The target is subunit IIA of a fructose PTS transporter from Bacillota, part of the bacterial system that couples sugar uptake to phosphorylation. The site combines helical surface with neighboring strands and loops, and the binder is a 125-residue nanobody.

Target sequence: MNKEIFNEEHILFDTTSTTQDEAFKSIASFAFEKGYVSDKEEFYNGLKQREEEATTGFKDHIAIPHSKNKAVLKPGMFLVKFANDIPWNALDQKDVKVGFALTIPEEGATEHLKLLSLIARKLIDNQFREGILNENEPNKLAEIIDEISF

Starting nanobody: QVQLVESGGGLVQAGGSLRLACIASGRDFSDFVMAWFRQAPGKEREFVAAISASGDKTYYGESVKGRFTISRDNAKNTVYLQMNRLKPEDTAVYFCAATIPFFSYVRHPELPLFWGQGTQVTVSS

Folding the sequences together gives this model.
């Protein structure tokens, strides 16, 4: 895995969010603090706008919130584990426990959308999903995520 | 692990019609956005049509809009492409694809997770 795309410091344990809106604010703040977006409010609005097109809730308690956004400085992936189950209107109607959040620059977006497909392909694998859902140590989570090949 | 098998291709005169079918085997067919792509000799694979997992949204490439209709039957794990008023320019191998369930991205030929083997459609003038 490209360490600039994802590393152990991209893991957020969110203990307070109970709604999707709070989750989007939490994700946007984290991406901003890590230097991936130039404006957290702009990125937050981008996440909301993308969600209005169609849910980013994938299946089995996992969502892939993402935004192609001019506030994105560099492409990144962030793993967010929620302590509270988050309503997301997911495709299977299950609440979300884990998010794979993506920052996607407006330039070169097609290449970075390939990461979305790789995540989705890996999420078909039950063992990978269960590993992400049940593991709480950051270094072990990062090892599981390294199974996503670029 | 989804296998996709297309059928219904063949030779047809310009102005005619064909109906393609794609039968999916494997689990979770109803979880996928389904799409048709086509590839003419010497050209890149071109998006034709897509349908949402529930079947409530459809999207068409500009060159086929108004002539082609995509539909799905989730009970039979089958997606269809009805092709009317066919033109010689529609001659291609038609591929069924299962793609990520984010409908906004259906045009991107690099995003499908699974592809069928293709079925030949030839439209004579």
């Amino acid at each position: 895995m490209n360490k600039e795309i994802f590393n152990e410091e991209h893991i957020l344990f969110d203990t307070t969010s109970t709604t999707q809106d709070e989750a989007f604010k939490s994700i946007a703040s984290f991406a901003f603090e890590k230097g991936y977006v130039s404006d957290k409010e702009e990125f937050y609005n981008g996440l909301k706008q993308r969600e209005e097109e169609a849910t980013t809730g994938f299946k089995d308690h996992i969502a892939i919130p993402h935004s192609k956004n001019k506030a994105v400085l560099k492409p990144g992936m962030f793993l967010v584990k929620f302590a509270n189950d988050i309503p997301w209107n997911a495709l299977d109607q299950k609440d979300v426990k884990v998010g794979f959040a993506l920052t996607i620059p407006e330039e070169g977006a097609t290449e970075h959308l390939k990461l979305l497909s790789l995540i989705a392909r890996k999420l078909i694998d039950n063992q990978f999903r269960e590993g992400i859902l049940n593991e709480n140590e950051p270094n072990k989570l990062a090892e599981i995520i390294d199974e996503i090949s670029f | 692990q989804v296998q996709l098998v297309e059928s219904g291709g063949g030779l047809v005169q310009a102005g005619g019609s064909l109906r393609l079918a794609c039968i999916a085997s494997g689990r979770d067919f109803s979880d996928f956005v389904m799409a048709w792509f086509r590839q003419a000799p010497g050209k890149e694979r071109e998006f034709v049509a897509a349908i949402s997992a529930s079947g409530d949204k459809t999207y068409y490439g500009e060159s086929v809009k108004g002539r082609f209709t995509i539909s799905r039957d989730n009970a039979k794990n089958t997606v269809y492409l009805q092709m009317n008023r066919l033109k010689p320019e529609d001659t291609a191998v038609y591929f069924c694809a299962a793609t990520i369930p984010f409908f906004s991205y259906v045009r991107h030929p690099e995003l499908p997770l699974f592809w069928g083997q293709g079925t030949q459609v030839t439209v004579s003038s």

All structures and binding outcomes here were computed, not measured. Numbering is sequential along each chain, without an antibody scheme.

At the start, CDR3 made most contacts, reaching the target's polar R50, E53 and H66 and its helical stretch from L113 to I124. In CDR1, D28 and D31 formed salt bridges with target K59.

## Design 1: D31Y, F102Y, L113I

D31 had paired with target K59. In CDR3, F102 had touched target T56, I64 and L116, and binder L113 had touched target S117 and R121. The modeled complex suggested that the edits tightened binding, and they were carried forward.

The pose shifted. Y31 lay against target L91 and D92, I113 added target A120, and Y102 settled among target R50, E53, H66, L113 and L116. The CDR3 backbone gained hydrogen bonds to target R50 and E53. Tyrosine may suit this partly polar pocket better than phenylalanine, though no edit was isolated.

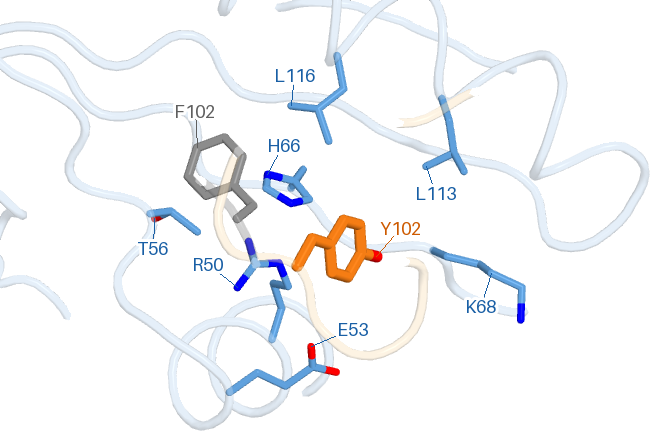
F102Y near target R50, E53 and H66, with the old side chain gray, the new orange and target residues blue. Throughout, dashed lines are the polar contacts of just the one model drawn; the discussion ignores those that don't recur across predictions.

## Design 2: R27Y, A53L, H108E, P112V

R27 in CDR1 and A53 in CDR2 had lacked steady contacts. In CDR3, H108 had grazed target T110 and L113, and P112 target S117. The predicted verdict was improvement, making this the running best.

Y27 now rested on target I124, while the other new residues touched little or nothing. An aromatic ring covering that hydrophobic side chain plausibly contributed.

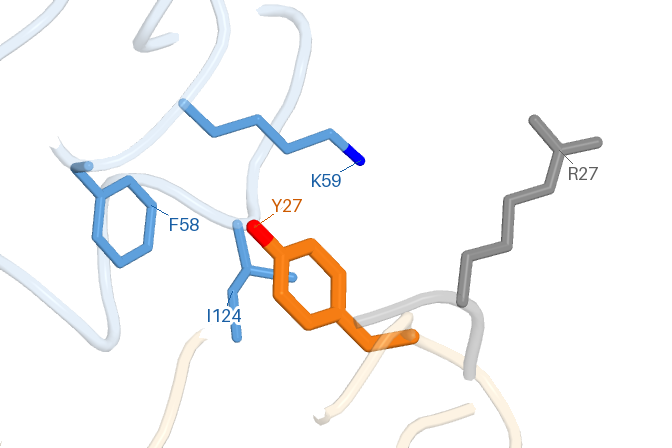
R27Y with target F58, K59 and I124.

## Design 3: Y27R, Y102F, S104P, V112A

Y27 had covered target I124, and Y102 target R50, H66 and L113; S104 and V112 had no steady partners. Bearing these edits, the binder was predicted to bind less strongly, and they were dropped.

F102 returned to target T56 and I64 in a shifted pose. R27 still reached target I124 and P104 met target R50, but backbone hydrogen bonds to target R50 and E53 disappeared, a likely cost.

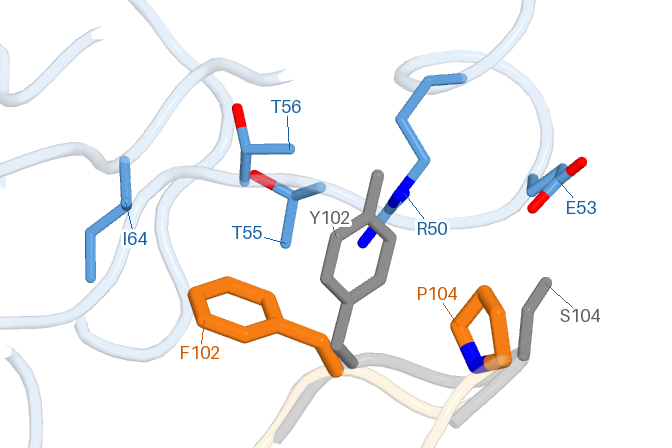
Y102F and S104P near target R50, T56 and I64, with the old binder laid onto the new pose.

## Design 4: Y27R, Y31D, F103P

Y27 had touched target I124, and Y31 target F58, K59, L91 and D92. The F103 backbone had hydrogen-bonded to target E53. The edits brought a large loss in predicted affinity relative to the running best.

The pose moved, R27 lost contact, D31 paired with target K59, and P103 met target A54. Proline has no backbone NH to donate, which may explain the missing bond to target E53.

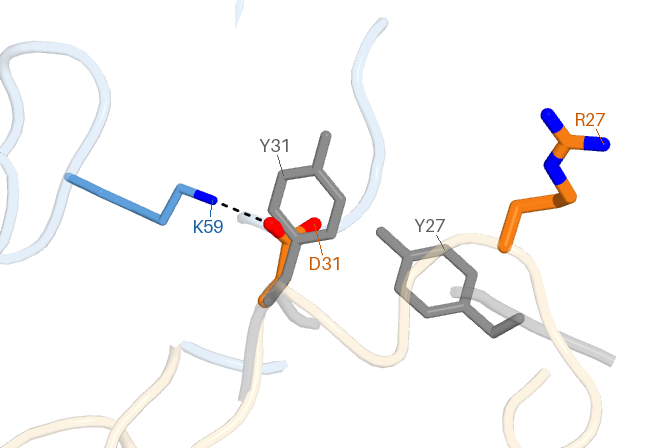
Y31D and Y27R with target K59, the old binder overlaid on the new pose.

## Design 5: K57R, L111H

K57 in CDR2 had brushed target E53. L111 in CDR3 had lain against target T110, L113 and K114, with a backbone hydrogen bond to target S117. The model suggested much looser binding, so design 2 stood.

R57 remained peripheral, while H111 kept only target L113. The more polar histidine was probably a poor substitute for leucine on this helix.

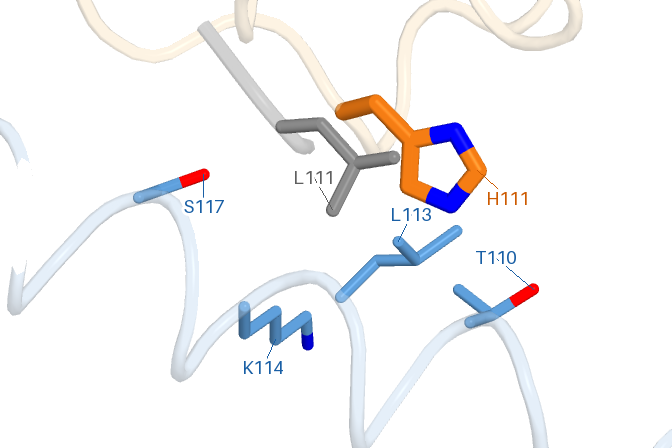
L111H with target T110, L113, K114 and S117.

## Design 6: Y31D, F103I

Y31 had spanned target F58, K59, L91 and D92, and the F103 backbone had bonded to target E53. The computed verdict was impairment, and neither edit was kept.

D31 and D28 both formed salt bridges with target K59, but I103 lost contact and P101 lost its bond to target R50. Water competes for exposed charges, so the salt bridges may not have repaid those losses.

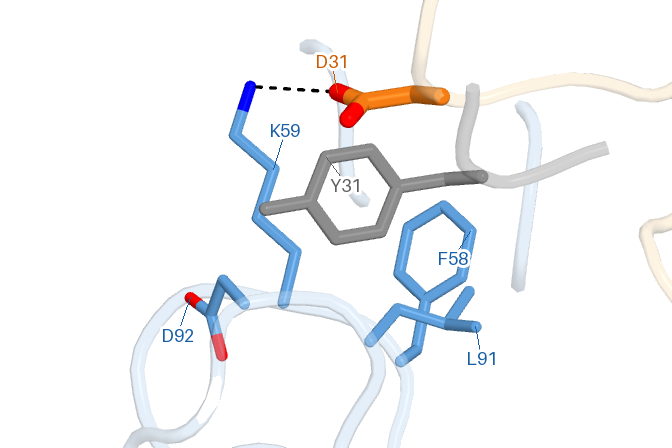
Y31D with target F58, K59, L91 and D92.

## Design 7: Y102E, Y105S, E108N, L111I

Y102 had touched target R50, H66 and L113, and Y105 target K68 and L113. E108 had skimmed target T110, where L111 also rested. With these edits, the binder was expected to bind less strongly than the running best.

E102 made a salt bridge to target R50 and a hydrogen bond to target H66, but sat near the negative target E53. S105 and I111 covered less of the target. Repulsion and lost packing probably outweighed the new bonds.

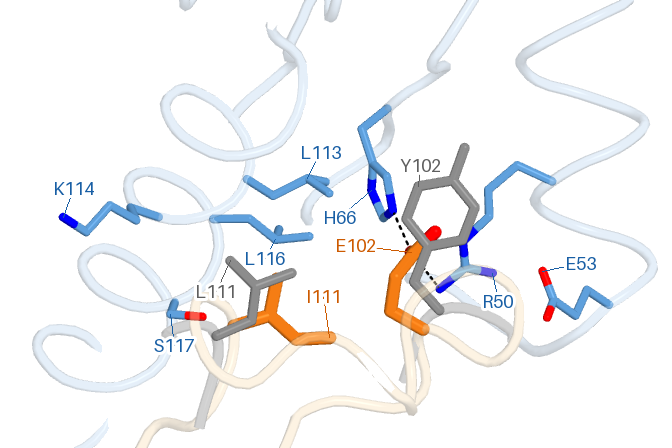
Y102E and L111I with target R50, E53, H66 and L113.

## Design 8: F32G, F114I

F32 in CDR1 had contacted target F58 and I124, and F114 in CDR3 target R121 and I124. After the edits, the binder showed a predicted gain in affinity and became the running best.

G32 only grazed target L91, and I114 kept target I124. Removing bulk may have let CDR3 settle differently, since S104 gained backbone and side-chain hydrogen bonds to target E53. L111 shed the same contacts lost in design 5, so those alone cannot explain that earlier result.

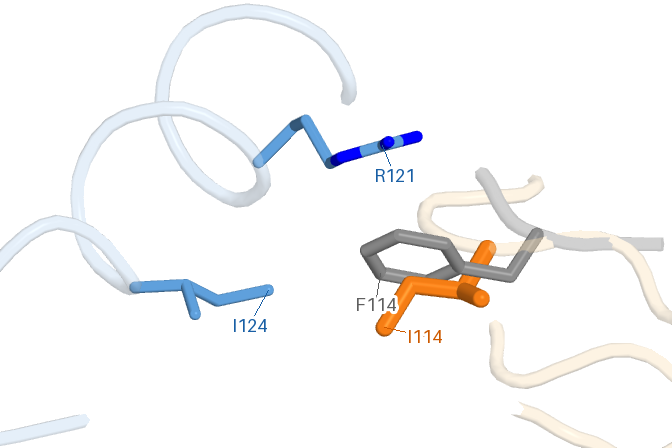
F114I with target R121 and I124.

## Design 9: F29Q, I113L

F29 in CDR1 had rested on target I124, and I113 on target A120 and R121. The modeled complex suggested far looser binding than the running best.

Q29 left target I124, L113 of the binder packed only against target A120, and the shifted pose broke both S104 bonds to target E53. Polar glutamine may have removed a hydrophobic anchor.

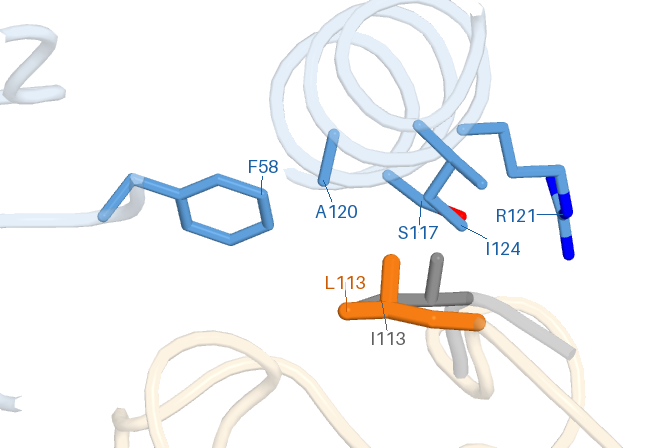
I113L with target S117, A120 and R121.

## Design 10: F29Y, I100L, Y102H, L111K

F29 had touched target I124, I100 target L116 and S117, and L111 target L113. Y102 had filled the pocket by target R50 and H66. The predicted verdict was severe impairment, and the edits were discarded.

No reliable pose emerged, so contacts could not explain the loss.

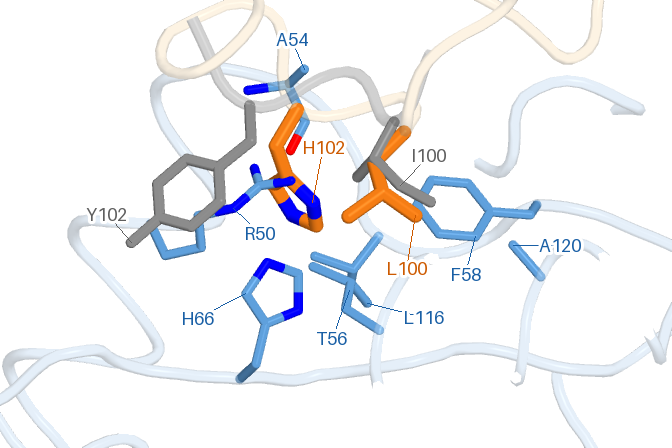
Y102H and I100L laid onto the earlier design's pose, with target R50, H66 and L116.

## Design 11: V33A, V106A

Neither V33 in CDR1 nor V106 in CDR3 had steadily touched the target. Bearing both alanines, the binder was predicted to bind much less strongly than the running best.

The alanines made no steady contacts either, yet the pose shifted: P101 lost its bond to target R50, and Y102 moved toward target T56. The valines may have supported the loops from within.

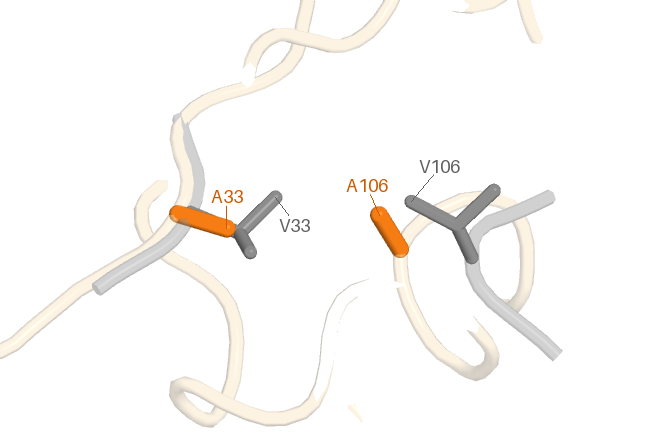
V33A and V106A, with the old binder laid onto the new pose and no target residue close enough to draw.

## Design 12: Y27R, Y102F, F103I

Y27 had covered target I124, Y102 had occupied its pocket, and F103 had held target E53. After the edits, predicted affinity fell far below the running best.

R27 lost contact, I103 merely brushed target A54, and F102 extended toward target T56 and I64. Backbone bonds to target R50 and E53 vanished, again suggesting that extra packing could not replace them.

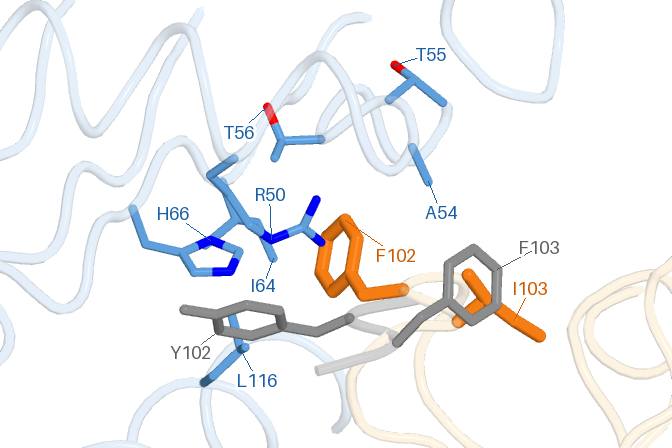
Y102F and F103I with target R50, A54, T56 and I64.

## Design 13: F29R, F103Y, I113L

F29 had contacted target I124, F103 target E53, and I113 target A120 and R121. The model suggested looser binding, leaving design 8 in place.

Y103 preserved the bond to target E53, and binder L113 added target F58, but R29 left target I124. That lost hydrophobic contact was a plausible cause, though it was not tested alone.

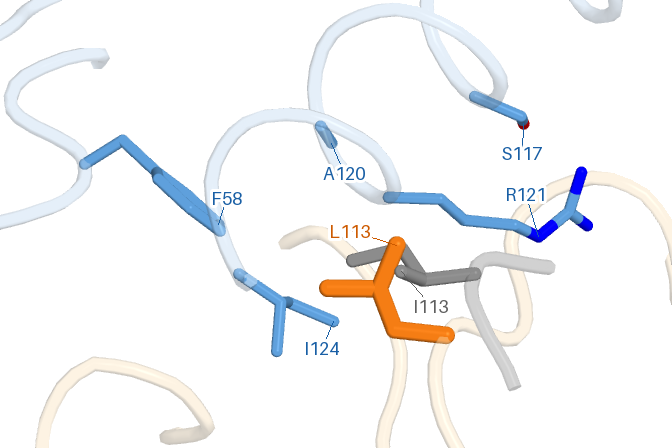
I113L with target F58, A120 and R121.

## Design 14: F29W, S30N, F103M, Y105H

F29 had touched target I124, S30 had grazed target L91 and D92, and F103 and Y105 had hydrogen-bonded to target E53 and K68, respectively. The computed verdict was marked impairment, and the edits were dropped.

In a shifted pose, W29 met target F58 and N30 target L91. H105 kept its packing without the hydrogen bond, while M103 and S104 released target E53. Losing these polar contacts probably mattered.

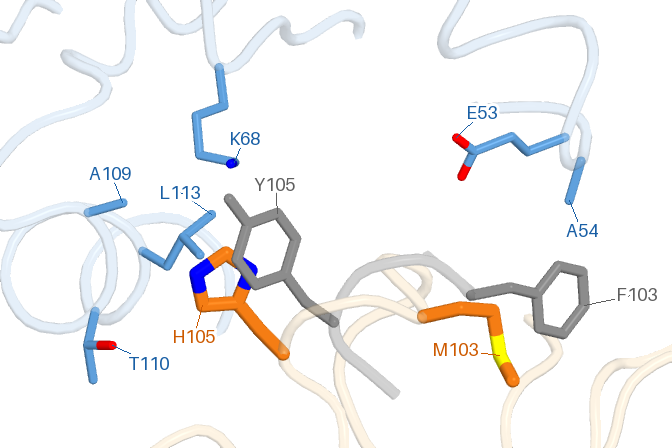
Y105H and F103M with target E53, K68 and L113.

## Design 15: Y27R, I100F, S104G

Y27 had touched target I124, I100 target L116 and S117, and S104 had bonded to target E53. With these edits, the binder was predicted to bind far less strongly than the running best.

R27 left target I124, G104 lost contact, and F100 reached target H66 as the pose shifted. Its larger ring may have displaced Y102 from that histidine.

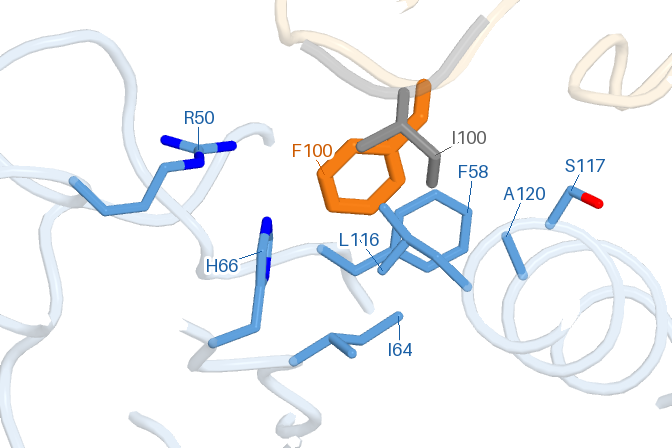
I100F with target H66, L116 and S117.

## The overall best

Design 8 was best, with predicted binding far stronger than at the start. It carried R27Y, D31Y, F32G, A53L, F102Y, H108E, P112V, L113I and F114I.

Final sequence: QVQLVESGGGLVQAGGSLRLACIASGYDFSYGVMAWFRQAPGKEREFVAAISLSGDKTYYGESVKGRFTISRDNAKNTVYLQMNRLKPEDTAVYFCAATIPYFSYVREPELVIIWGQGTQVTVSS

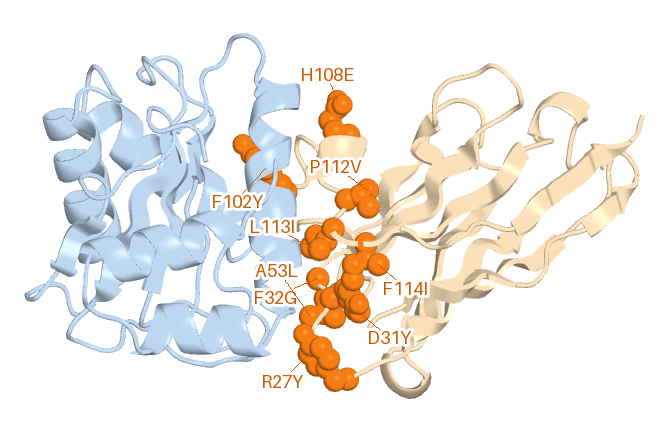
The final complex, with the target pale blue, the binder pale orange and side chains that differ from the start as orange spheres.

## What this target wants

The predictions favored a CDR3 whose backbone at P101, F103 and S104 hydrogen-bonded to target R50 and E53. They favored tyrosine at 102 in the partly polar pocket, an aromatic at 103, serine at 104, and tyrosine at 105 beside target K68. Aliphatic I100, L111, I113 and I114 followed the target's helical surface. In CDR1, aromatics at 27 and 29 covered target I124, accompanied by tyrosine at 31 and glycine at 32.

The predictions disfavored replacing those aromatics with charged residues, even to gain a salt bridge, along with polar residues at 111, added bulk at 100, and shrinking V33 and V106 together. Because every design combined edits, each single-position preference remains an inference.